Side-chain changes in a nanobody against phosphoglycerate mutase

The target was phosphoglycerate mutase from Eubacteriales.

Target sequence: MELILIRHGTTQGNLEKRFIGTLDVPLLPQGEELARRVGPTLPRVEHIYRSPLRRCLRTAELLWPGVPMTVVDELRESDFGPFEGKNHEELKDDPLYQAWIGMGEHPDFANMPVGESAQQVTDRVSRGLEKVAADAAARGCARVGVVSHGGALMSLLTKYGRPERAYYGWMCPNCGGFRAELNPDTLELTILEEYEGEKGL

Starting nanobody, numbered sequentially rather than by an antibody scheme: QVQLVESGGGLVQPGGSLRLSCAASGFTIEENVMYWVRQAPGKGPEWLSHMDPDNGSTKYTDSVKGRFTISRDNAKNTLYLQMNSLKPDDTAVYYCVALLGDVPYPKYWGQGTQVTVSS

Structure prediction before any mutation:
Amino acid sequence: MELILIRHGTTQGNLEKRFIGTLDVPLLPQGEELARRVGPTLPRVEHIYRSPLRRCLRTAELLWPGVPMTVVDELRESDFGPFEGKNHEELKDDPLYQAWIGMGEHPDFANMPVGESAQQVTDRVSRGLEKVAADAAARGCARVGVVSHGGALMSLLTKYGRPERAYYGWMCPNCGGFRAELNPDTLELTILEEYEGEKGL
Amino acid sequence: QVQLVESGGGLVQPGGSLRLSCAASGFTIEENVMYWVRQAPGKGPEWLSHMDPDNGSTKYTDSVKGRFTISRDNAKNTLYLQMNSLKPDDTAVYYCVALLGDVPYPKYWGQGTQVTVSS
Repeated sequence: MELILIRHGTTQGNLEKRFIGTLDVPLLPQGEELARRVGPTLPRVEHIYRSPLRRCLRTAELLWPGVPMTVVDELRESDFGPFEGKNHEELKDDPLYQAWIGMGEHPDFANMPVGESAQQVTDRVSRGLEKVAADAAARGCARVGVVSHGGALMSLLTKYGRPERAYYGWMCPNCGGFRAELNPDTLELTILEEYEGEKGL
Repeated sequence: QVQLVESGGGLVQPGGSLRLSCAASGFTIEENVMYWVRQAPGKGPEWLSHMDPDNGSTKYTDSVKGRFTISRDNAKNTLYLQMNSLKPDDTAVYYCVALLGDVPYPKYWGQGTQVTVSS
């Protein structure tokens, strides 16, 4: 079974480089237009699994019109704690942000007083993949769409993506992502194709 | 591909000066947030200074204010750290760090350059 894993379209927070996790923000008009243009370039899917957040709902509607959807809460974005809604300009004097800069390459939210740790996000999205795999198998699907977020997809693919990459090696643009073959026994995701969003048009 | 290459470290007497360089390739330093970070023996990394994109606004941690100066040369795509009045406590590996891409920002680190302040 194949998964088409896609990051939601462009929001105002993406343009302003804000930490948008739990905030339920909409797509921009150009983010909707991007999804409409990318959709015809993607494989057809029989079912969509998506984050509960409206930016993913709208992206999924526009990528694959008329395809039935199932909400998987575990596919929601990381909770960024005290960084939520803020960008570098607003955070640059914050001691928590400064401490976070000194951490290694992988974001480690474990030092935040609020929000999810990297391990908590990975454990949660792993449960999300288990749900997708089980439901898609019960439906007899050969190919399904998965619409989620940058941080959630990087955490998922760091664990299950093959060949292995470092966390930020999985970063993709808005409406970009990966085509993968799912191993039903291990949940490993063998990458077959990468999608570059707007650049791929 | 993104690369950051630090240079200019070495052995220096207390009260001396050094200028560190960080040559960047694969991205434009003027368009991105740039940092200097150091790691002393047996300690965790310490944020020292940053330079914002475009207008080049700067900030410093208290322990280096007035002694260290971050700067850049956009034509050479190179970041600098001028270090004056060096103290034994400034002994560390110094890293240049770039915030590239979307949030959550990837943090790209150079390999570092050793600074040793000793008699």

All structures and binding outcomes here were estimated by computation, and none has been measured.

The first design, Val33Leu with Tyr35Trp, was built from the starting nanobody and was predicted to be the weaker binder. In the binder's CDR1, Val33 had rested against target His88, and Tyr35 against target Ile101. Both replacements added bulk, so crowding was plausible, but the variant could not be placed reliably on the target. The starting sequence remained the incumbent, the best design so far.

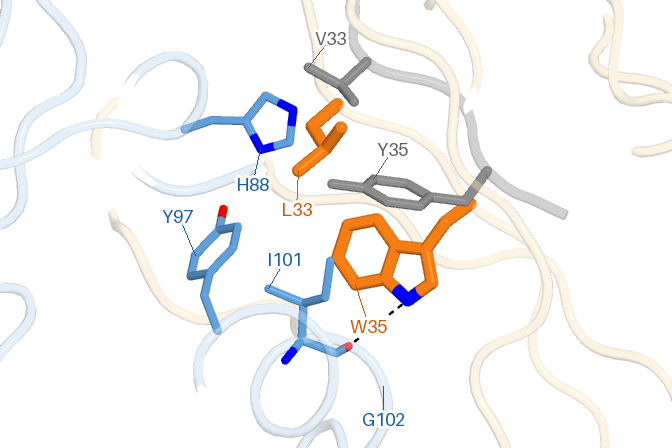
Val33Leu and Tyr35Trp near target His88 and Ile101, with old side chains gray, new ones orange and target residues blue. Only one of the repeated predictions is pictured each time, with dashes for its possible hydrogen bonds; some don't hold up in repeat predictions, and the text doesn't count them.

Versus the incumbent, Asp52Ile with Gly101Arg was expected to bind more weakly. Asp52 in CDR2 had made a hydrogen bond to target His88 and a salt bridge to target Lys92, neither of which isoleucine can form. Gly101 in CDR3 had grazed target Lys17, which might repel an arginine. No dependable complex emerged, and either change could have been responsible.

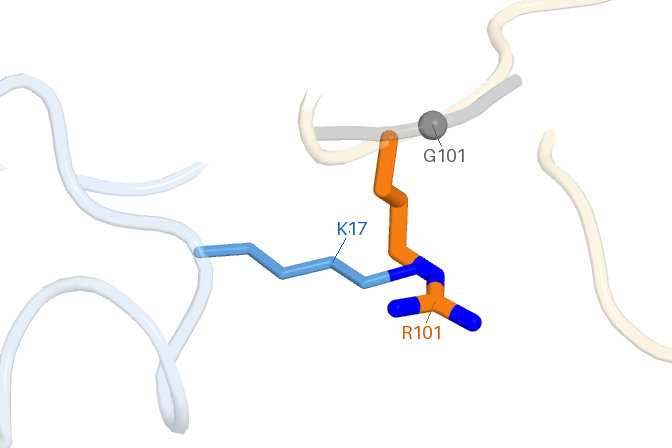
Gly101Arg laid onto the earlier pose, beside target Lys17.

When Lys107Phe was applied to CDR3, predicted binding stayed about flat. The lysine had hydrogen-bonded to the target backbone at Trp100 and Gly104 while lying against target Trp100 and Ile101. In a shifted pose, phenylalanine kept that packing, reached target Tyr97 and made a backbone hydrogen bond with target Tyr168. The new contacts apparently offset the lost ones, and the change was not kept.

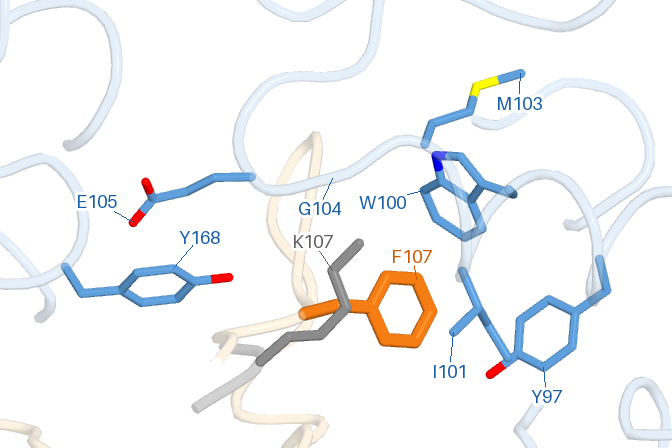
Lys107Phe among target Tyr97, Trp100, Ile101 and Tyr168.

The sequence containing Tyr35Leu and Pro104Lys was modelled as binding more loosely. Pro104 in CDR3 had sat against target Phe80 and Met154, nonpolar neighbours unlikely to welcome a charge, while leucine removed the ring that had met target Ile101. Without a trustworthy structure, both explanations remained conjecture.

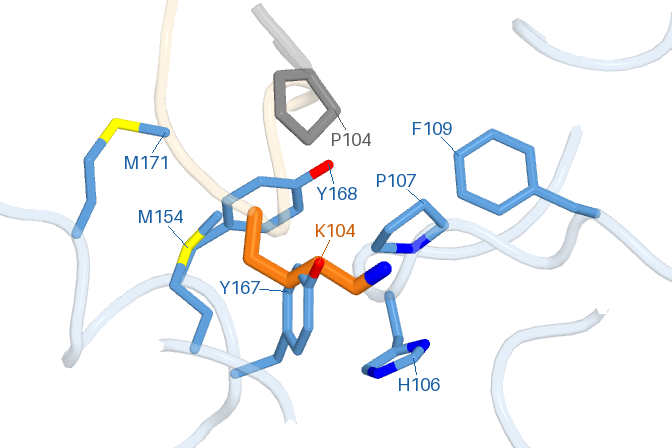
Pro104Lys laid onto the earlier pose, near target Met154, Tyr167 and Tyr168.

With Asp102Val, interaction with the target was predicted to be disfavoured. This CDR3 aspartate had formed a salt bridge with target Arg7, which valine cannot do. The variant had no clear binding mode, suggesting that the charge pair helped position the starting loop.

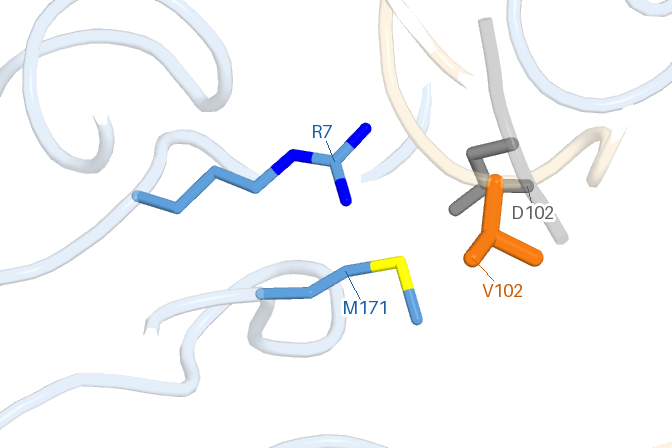
Asp102Val with target Arg7 and Met171.

Lys107Ile on the binder sent computed binding down relative to the incumbent, and its placement became uncertain. Loss of the lysine's hydrogen bonds seemed an incomplete explanation, since phenylalanine had been tolerated. An aromatic ring may have compensated beside target Trp100 in a way that a short, branched side chain could not.

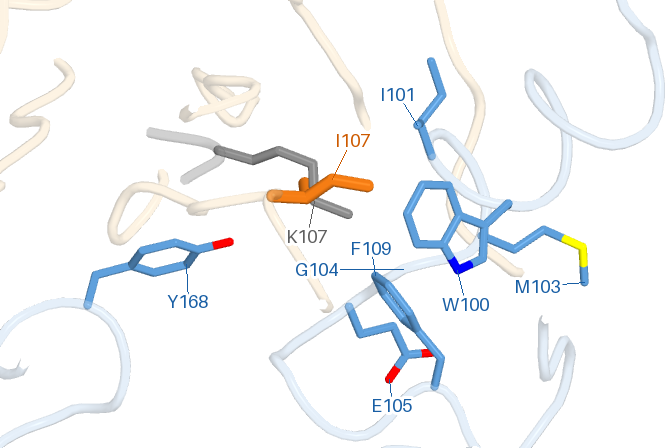
Lys107Ile near target Trp100, Ile101 and Gly104.

The Val33Phe design, built from the incumbent, was the weaker binder in the prediction. No reliable geometry was obtained, but the single change suggested that the space beside target His88 suited a compact valine better than a large ring.

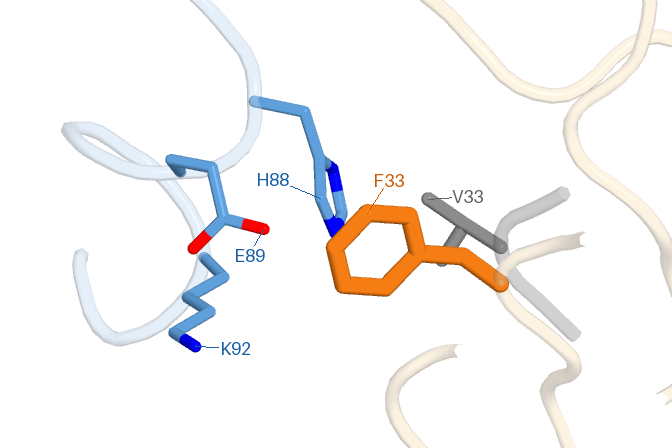
Val33Phe beside target His88, Glu89 and Lys92.

Compared with the incumbent, Leu99His was expected to be the weaker binder. Leu99 in CDR3 had made a hydrophobic contact with target Ile101. The more polar histidine was probably a poorer partner for that side chain, although its own contacts could not be established.

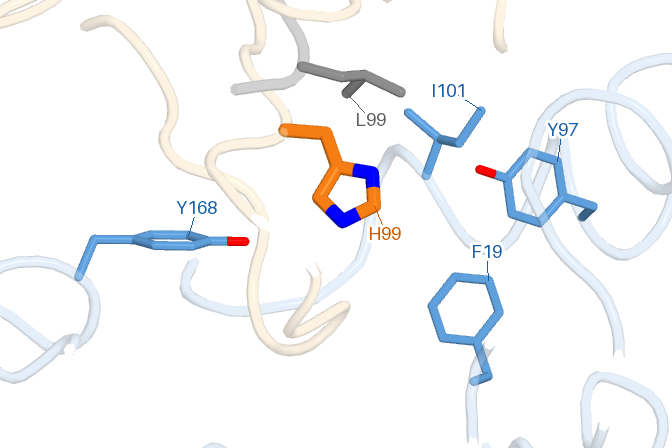
Leu99His among target Phe19, Tyr97, Ile101 and Tyr168.

When Tyr35Trp and Asp52Gln were applied together, predicted binding went down. Glutamine removed a negative charge that had sat close to target Glu89, but also gave up the salt bridge to target Lys92. Tryptophan again added bulk near target Ile101. The complex was poorly defined, and the two effects could not be separated.

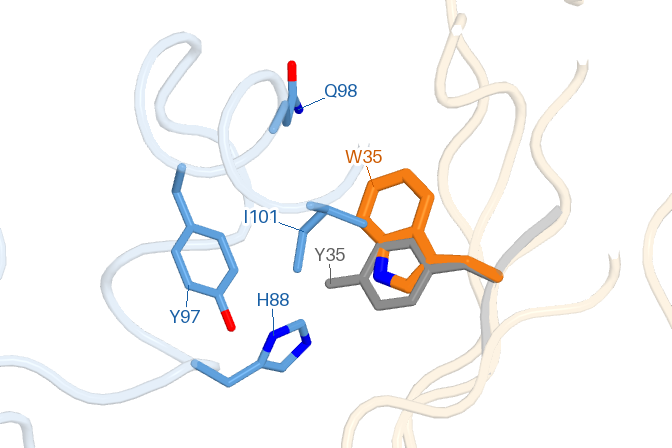
Tyr35Trp laid onto the earlier pose, near target His88, Tyr97 and Ile101.

The sequence containing Gly101Ala bound more loosely in the computation and found no convincing position. The glycine's faint contact with target Lys17 did not explain this. Glycine permits backbone shapes that other residues resist, so the starting loop may have relied on that freedom.

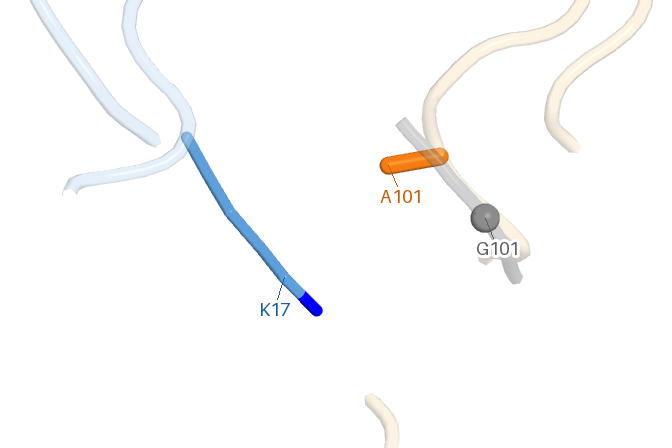
Gly101Ala laid onto the earlier pose, beside target Lys17.

With Val33Phe and Tyr35Lys, the modelled interaction was disfavoured, leaving no credible pose. Lysine put a charge where the binder had touched nonpolar target Ile101. Val33Phe had already done worse alone, however, so this design said little about the lysine.

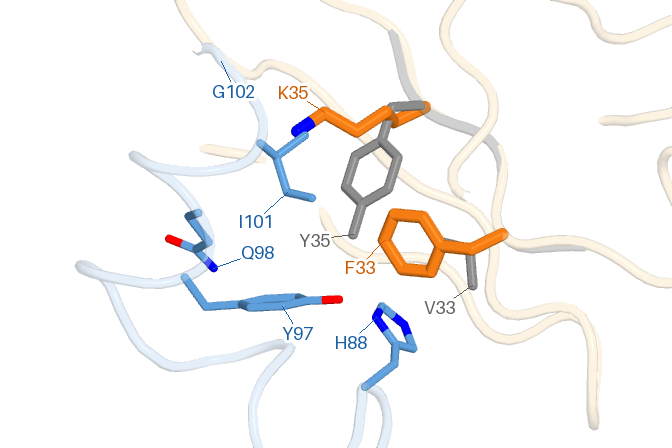
Val33Phe and Tyr35Lys laid onto the earlier pose, near target His88 and Ile101.

Asp52Glu with Gly101Leu lowered predicted binding relative to the incumbent. Glutamate kept the charge, but its extra length may have spoiled the fit to target His88 and Lys92. Leucine meanwhile replaced the flexible glycine near target Lys17. The structure was too uncertain to favour either explanation.

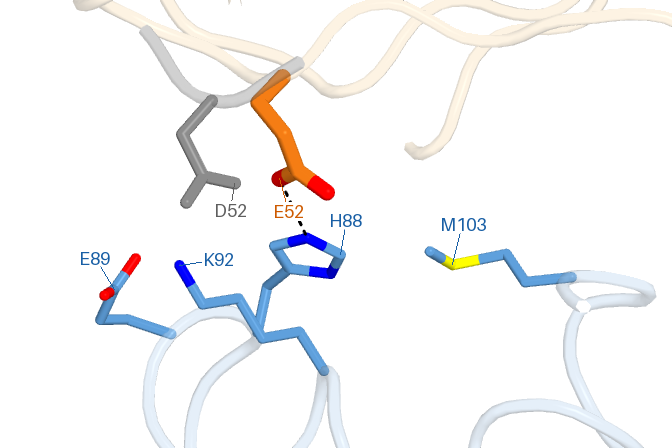
Asp52Glu with target His88, Glu89 and Lys92.

The design combining Gly101Arg and Tyr105Leu was built from the incumbent and was computed to be the weaker binder. Tyr105 in CDR3 had lain against target Lys17 and Phe19 and hydrogen-bonded to the backbone of that lysine. Losing its ring and hydroxyl could have mattered, as could the added positive charge, but the new contacts were unresolved.

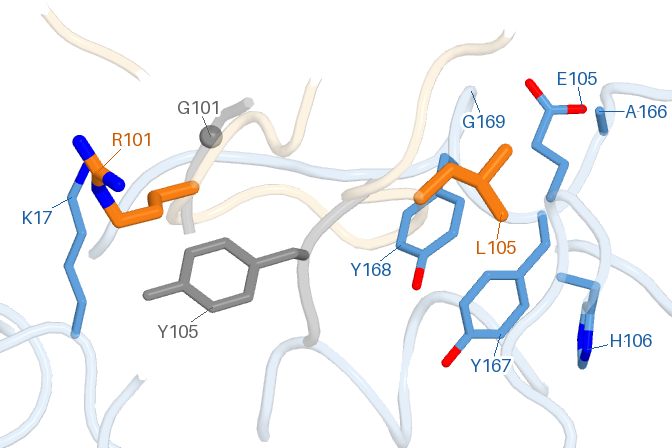
Gly101Arg and Tyr105Leu laid onto the earlier pose, with target Lys17, Tyr167 and Tyr168.

Versus the incumbent, still the starting sequence, Pro106Ile was predicted to be the stronger binder. This CDR3 proline had touched target Tyr168 and Met171, and isoleucine kept both while reaching target Met154. Binder Pro104 left target Phe80 and Met154 for Lys17, and binder Tyr35 gained a hydrogen bond to target Tyr97. The benefit probably combined hydrophobic packing with a loop freed from proline's constraint. This design became the incumbent.

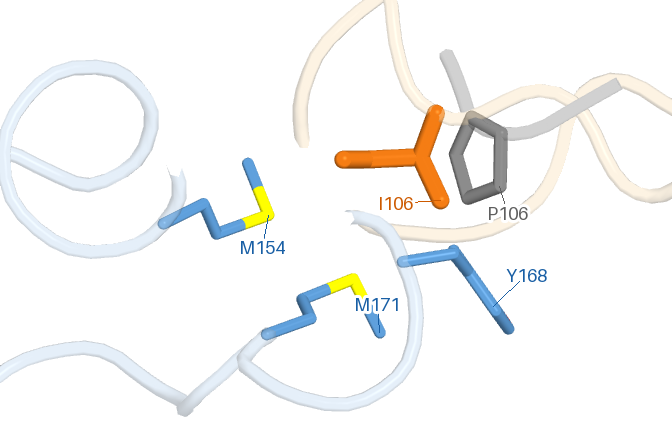
Pro106Ile with target Met154, Tyr168 and Met171.

When Val103Phe was applied to the new incumbent, predicted binding fell. In that background the CDR3 valine only brushed target Arg7 and Asn14. Phenylalanine pressed against target Arg7, Gly150 and Met154, while binder Tyr105 lost contact with target Trp100. Because Tyr105 had by then also come to lie against target Met154, the two rings may have competed for space. The change was dropped.

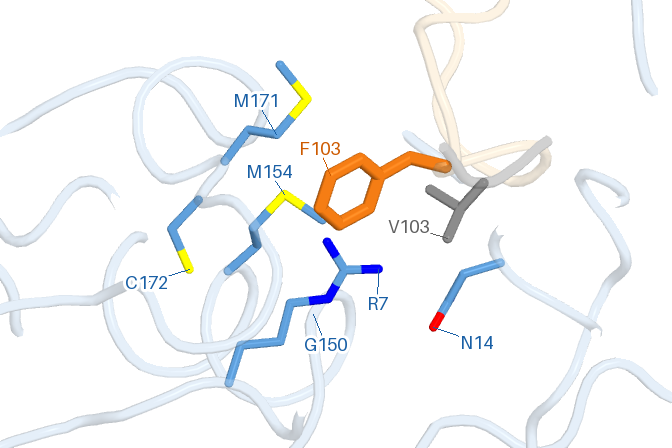
Val103Phe near target Arg7, Gly150 and Met154.

The sequence adding Gly101Leu and Tyr105Trp was modelled as binding more tightly. The incumbent's Tyr105 had sat among target Phe19, Phe80, Trp100, Gly151 and Met154, hydrogen-bonding to target Glu77 and the Gly151 backbone. Tryptophan lay against target Phe19, Phe80, Gly150 and Gly151 and hydrogen-bonded to target Tyr167 instead. Binder Leu101 leaned on target Lys17, which also gained a salt bridge from binder Asp102. Binder Val103 moved to target Met171, while binder Tyr35 lost its hydrogen bonds to the target.

The larger ring plausibly suited this aromatic pocket, and leucine the hydrocarbon stem of the lysine, but neither change was tested alone. Glycine at binder position 101 was evidently dispensable in this setting. Both changes joined Pro106Ile in the incumbent.

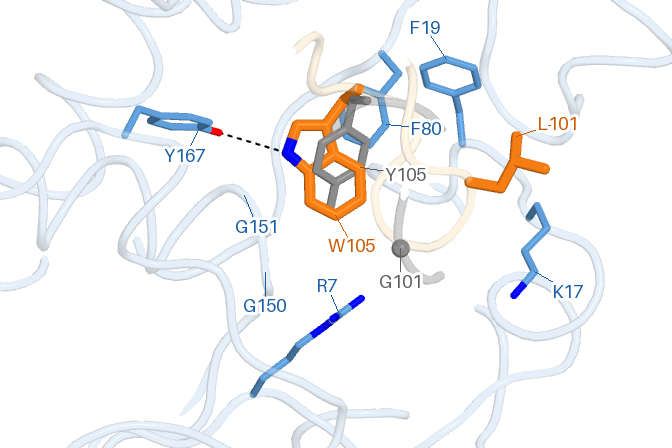
Gly101Leu and Tyr105Trp with target Lys17, Phe19, Phe80 and Tyr167.

With Val103Phe made on this incumbent, the predicted interaction was favoured. Valine had touched target Met171, and phenylalanine kept that contact and extended to target Cys172. Binder Leu99 also moved from target Trp100 to Ile101, and binder Ile106 regained target Met171. The change that had hurt earlier probably helped now because position 103 faced a sulfur-containing patch away from the pocket holding binder Trp105. It was carried forward.

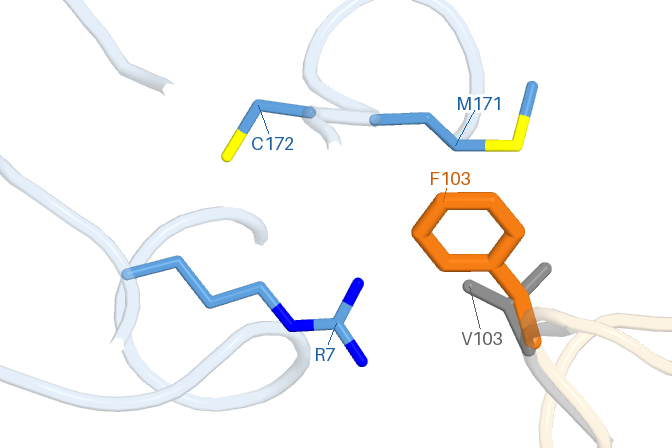
Val103Phe with target Arg7, Met171 and Cys172.

Trp105Glu on the binder brought computed binding down against the incumbent. Glutamate still touched target Phe19 and Phe80, but lost the tryptophan's contacts with target Gly150, Gly151, Met154 and Tyr167, and sat close to the like charge of target Glu77. Poorer filling and repulsion were both likely costs, and tryptophan was retained.

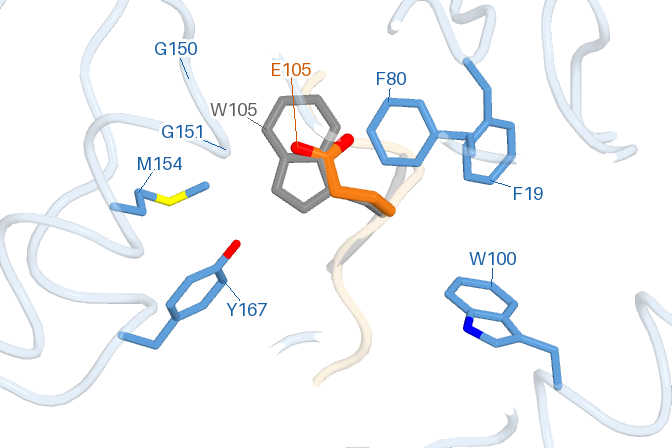
Trp105Glu among target Phe19, Phe80, Met154 and Tyr167.

The best design overall carried Gly101Leu, Val103Phe, Tyr105Trp and Pro106Ile. It was predicted to bind far better than the start, with moderate confidence in the modelled interface.

Final sequence: QVQLVESGGGLVQPGGSLRLSCAASGFTIEENVMYWVRQAPGKGPEWLSHMDPDNGSTKYTDSVKGRFTISRDNAKNTLYLQMNSLKPDDTAVYYCVALLLDFPWIKYWGQGTQVTVSS

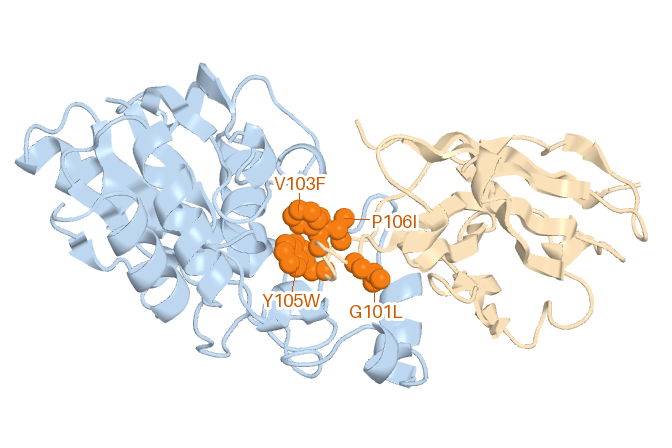
The whole final complex, with the target pale blue, the binder pale orange and the changed side chains as orange spheres.

Against this target, the predictions favoured a largely hydrophobic CDR3. They preferred a large aromatic at binder position 105 for the pocket lined by target Phe19, Phe80 and Tyr167, and isoleucine at 106 against target Met154 and Met171. Leucine at 101, beside target Lys17, succeeded only in company with those residues, and phenylalanine at 103 helped only once the loop presented it to target Met171 and Cys172.

Around that core, the predictions favoured keeping binder Asp102 and Asp52, finally paired with target Lys17 and Lys92, and binder Leu99 and Tyr35 against target Ile101, although positions 35 and 52 were never changed alone. Position 107 accepted lysine or phenylalanine beside target Trp100. They argued against a bulky ring at binder position 33, histidine at 99, valine at 102, an acid at 105 and isoleucine at 107. Most of those verdicts came from the starting design, and a rearranged loop could alter them, as it appeared to do at position 103.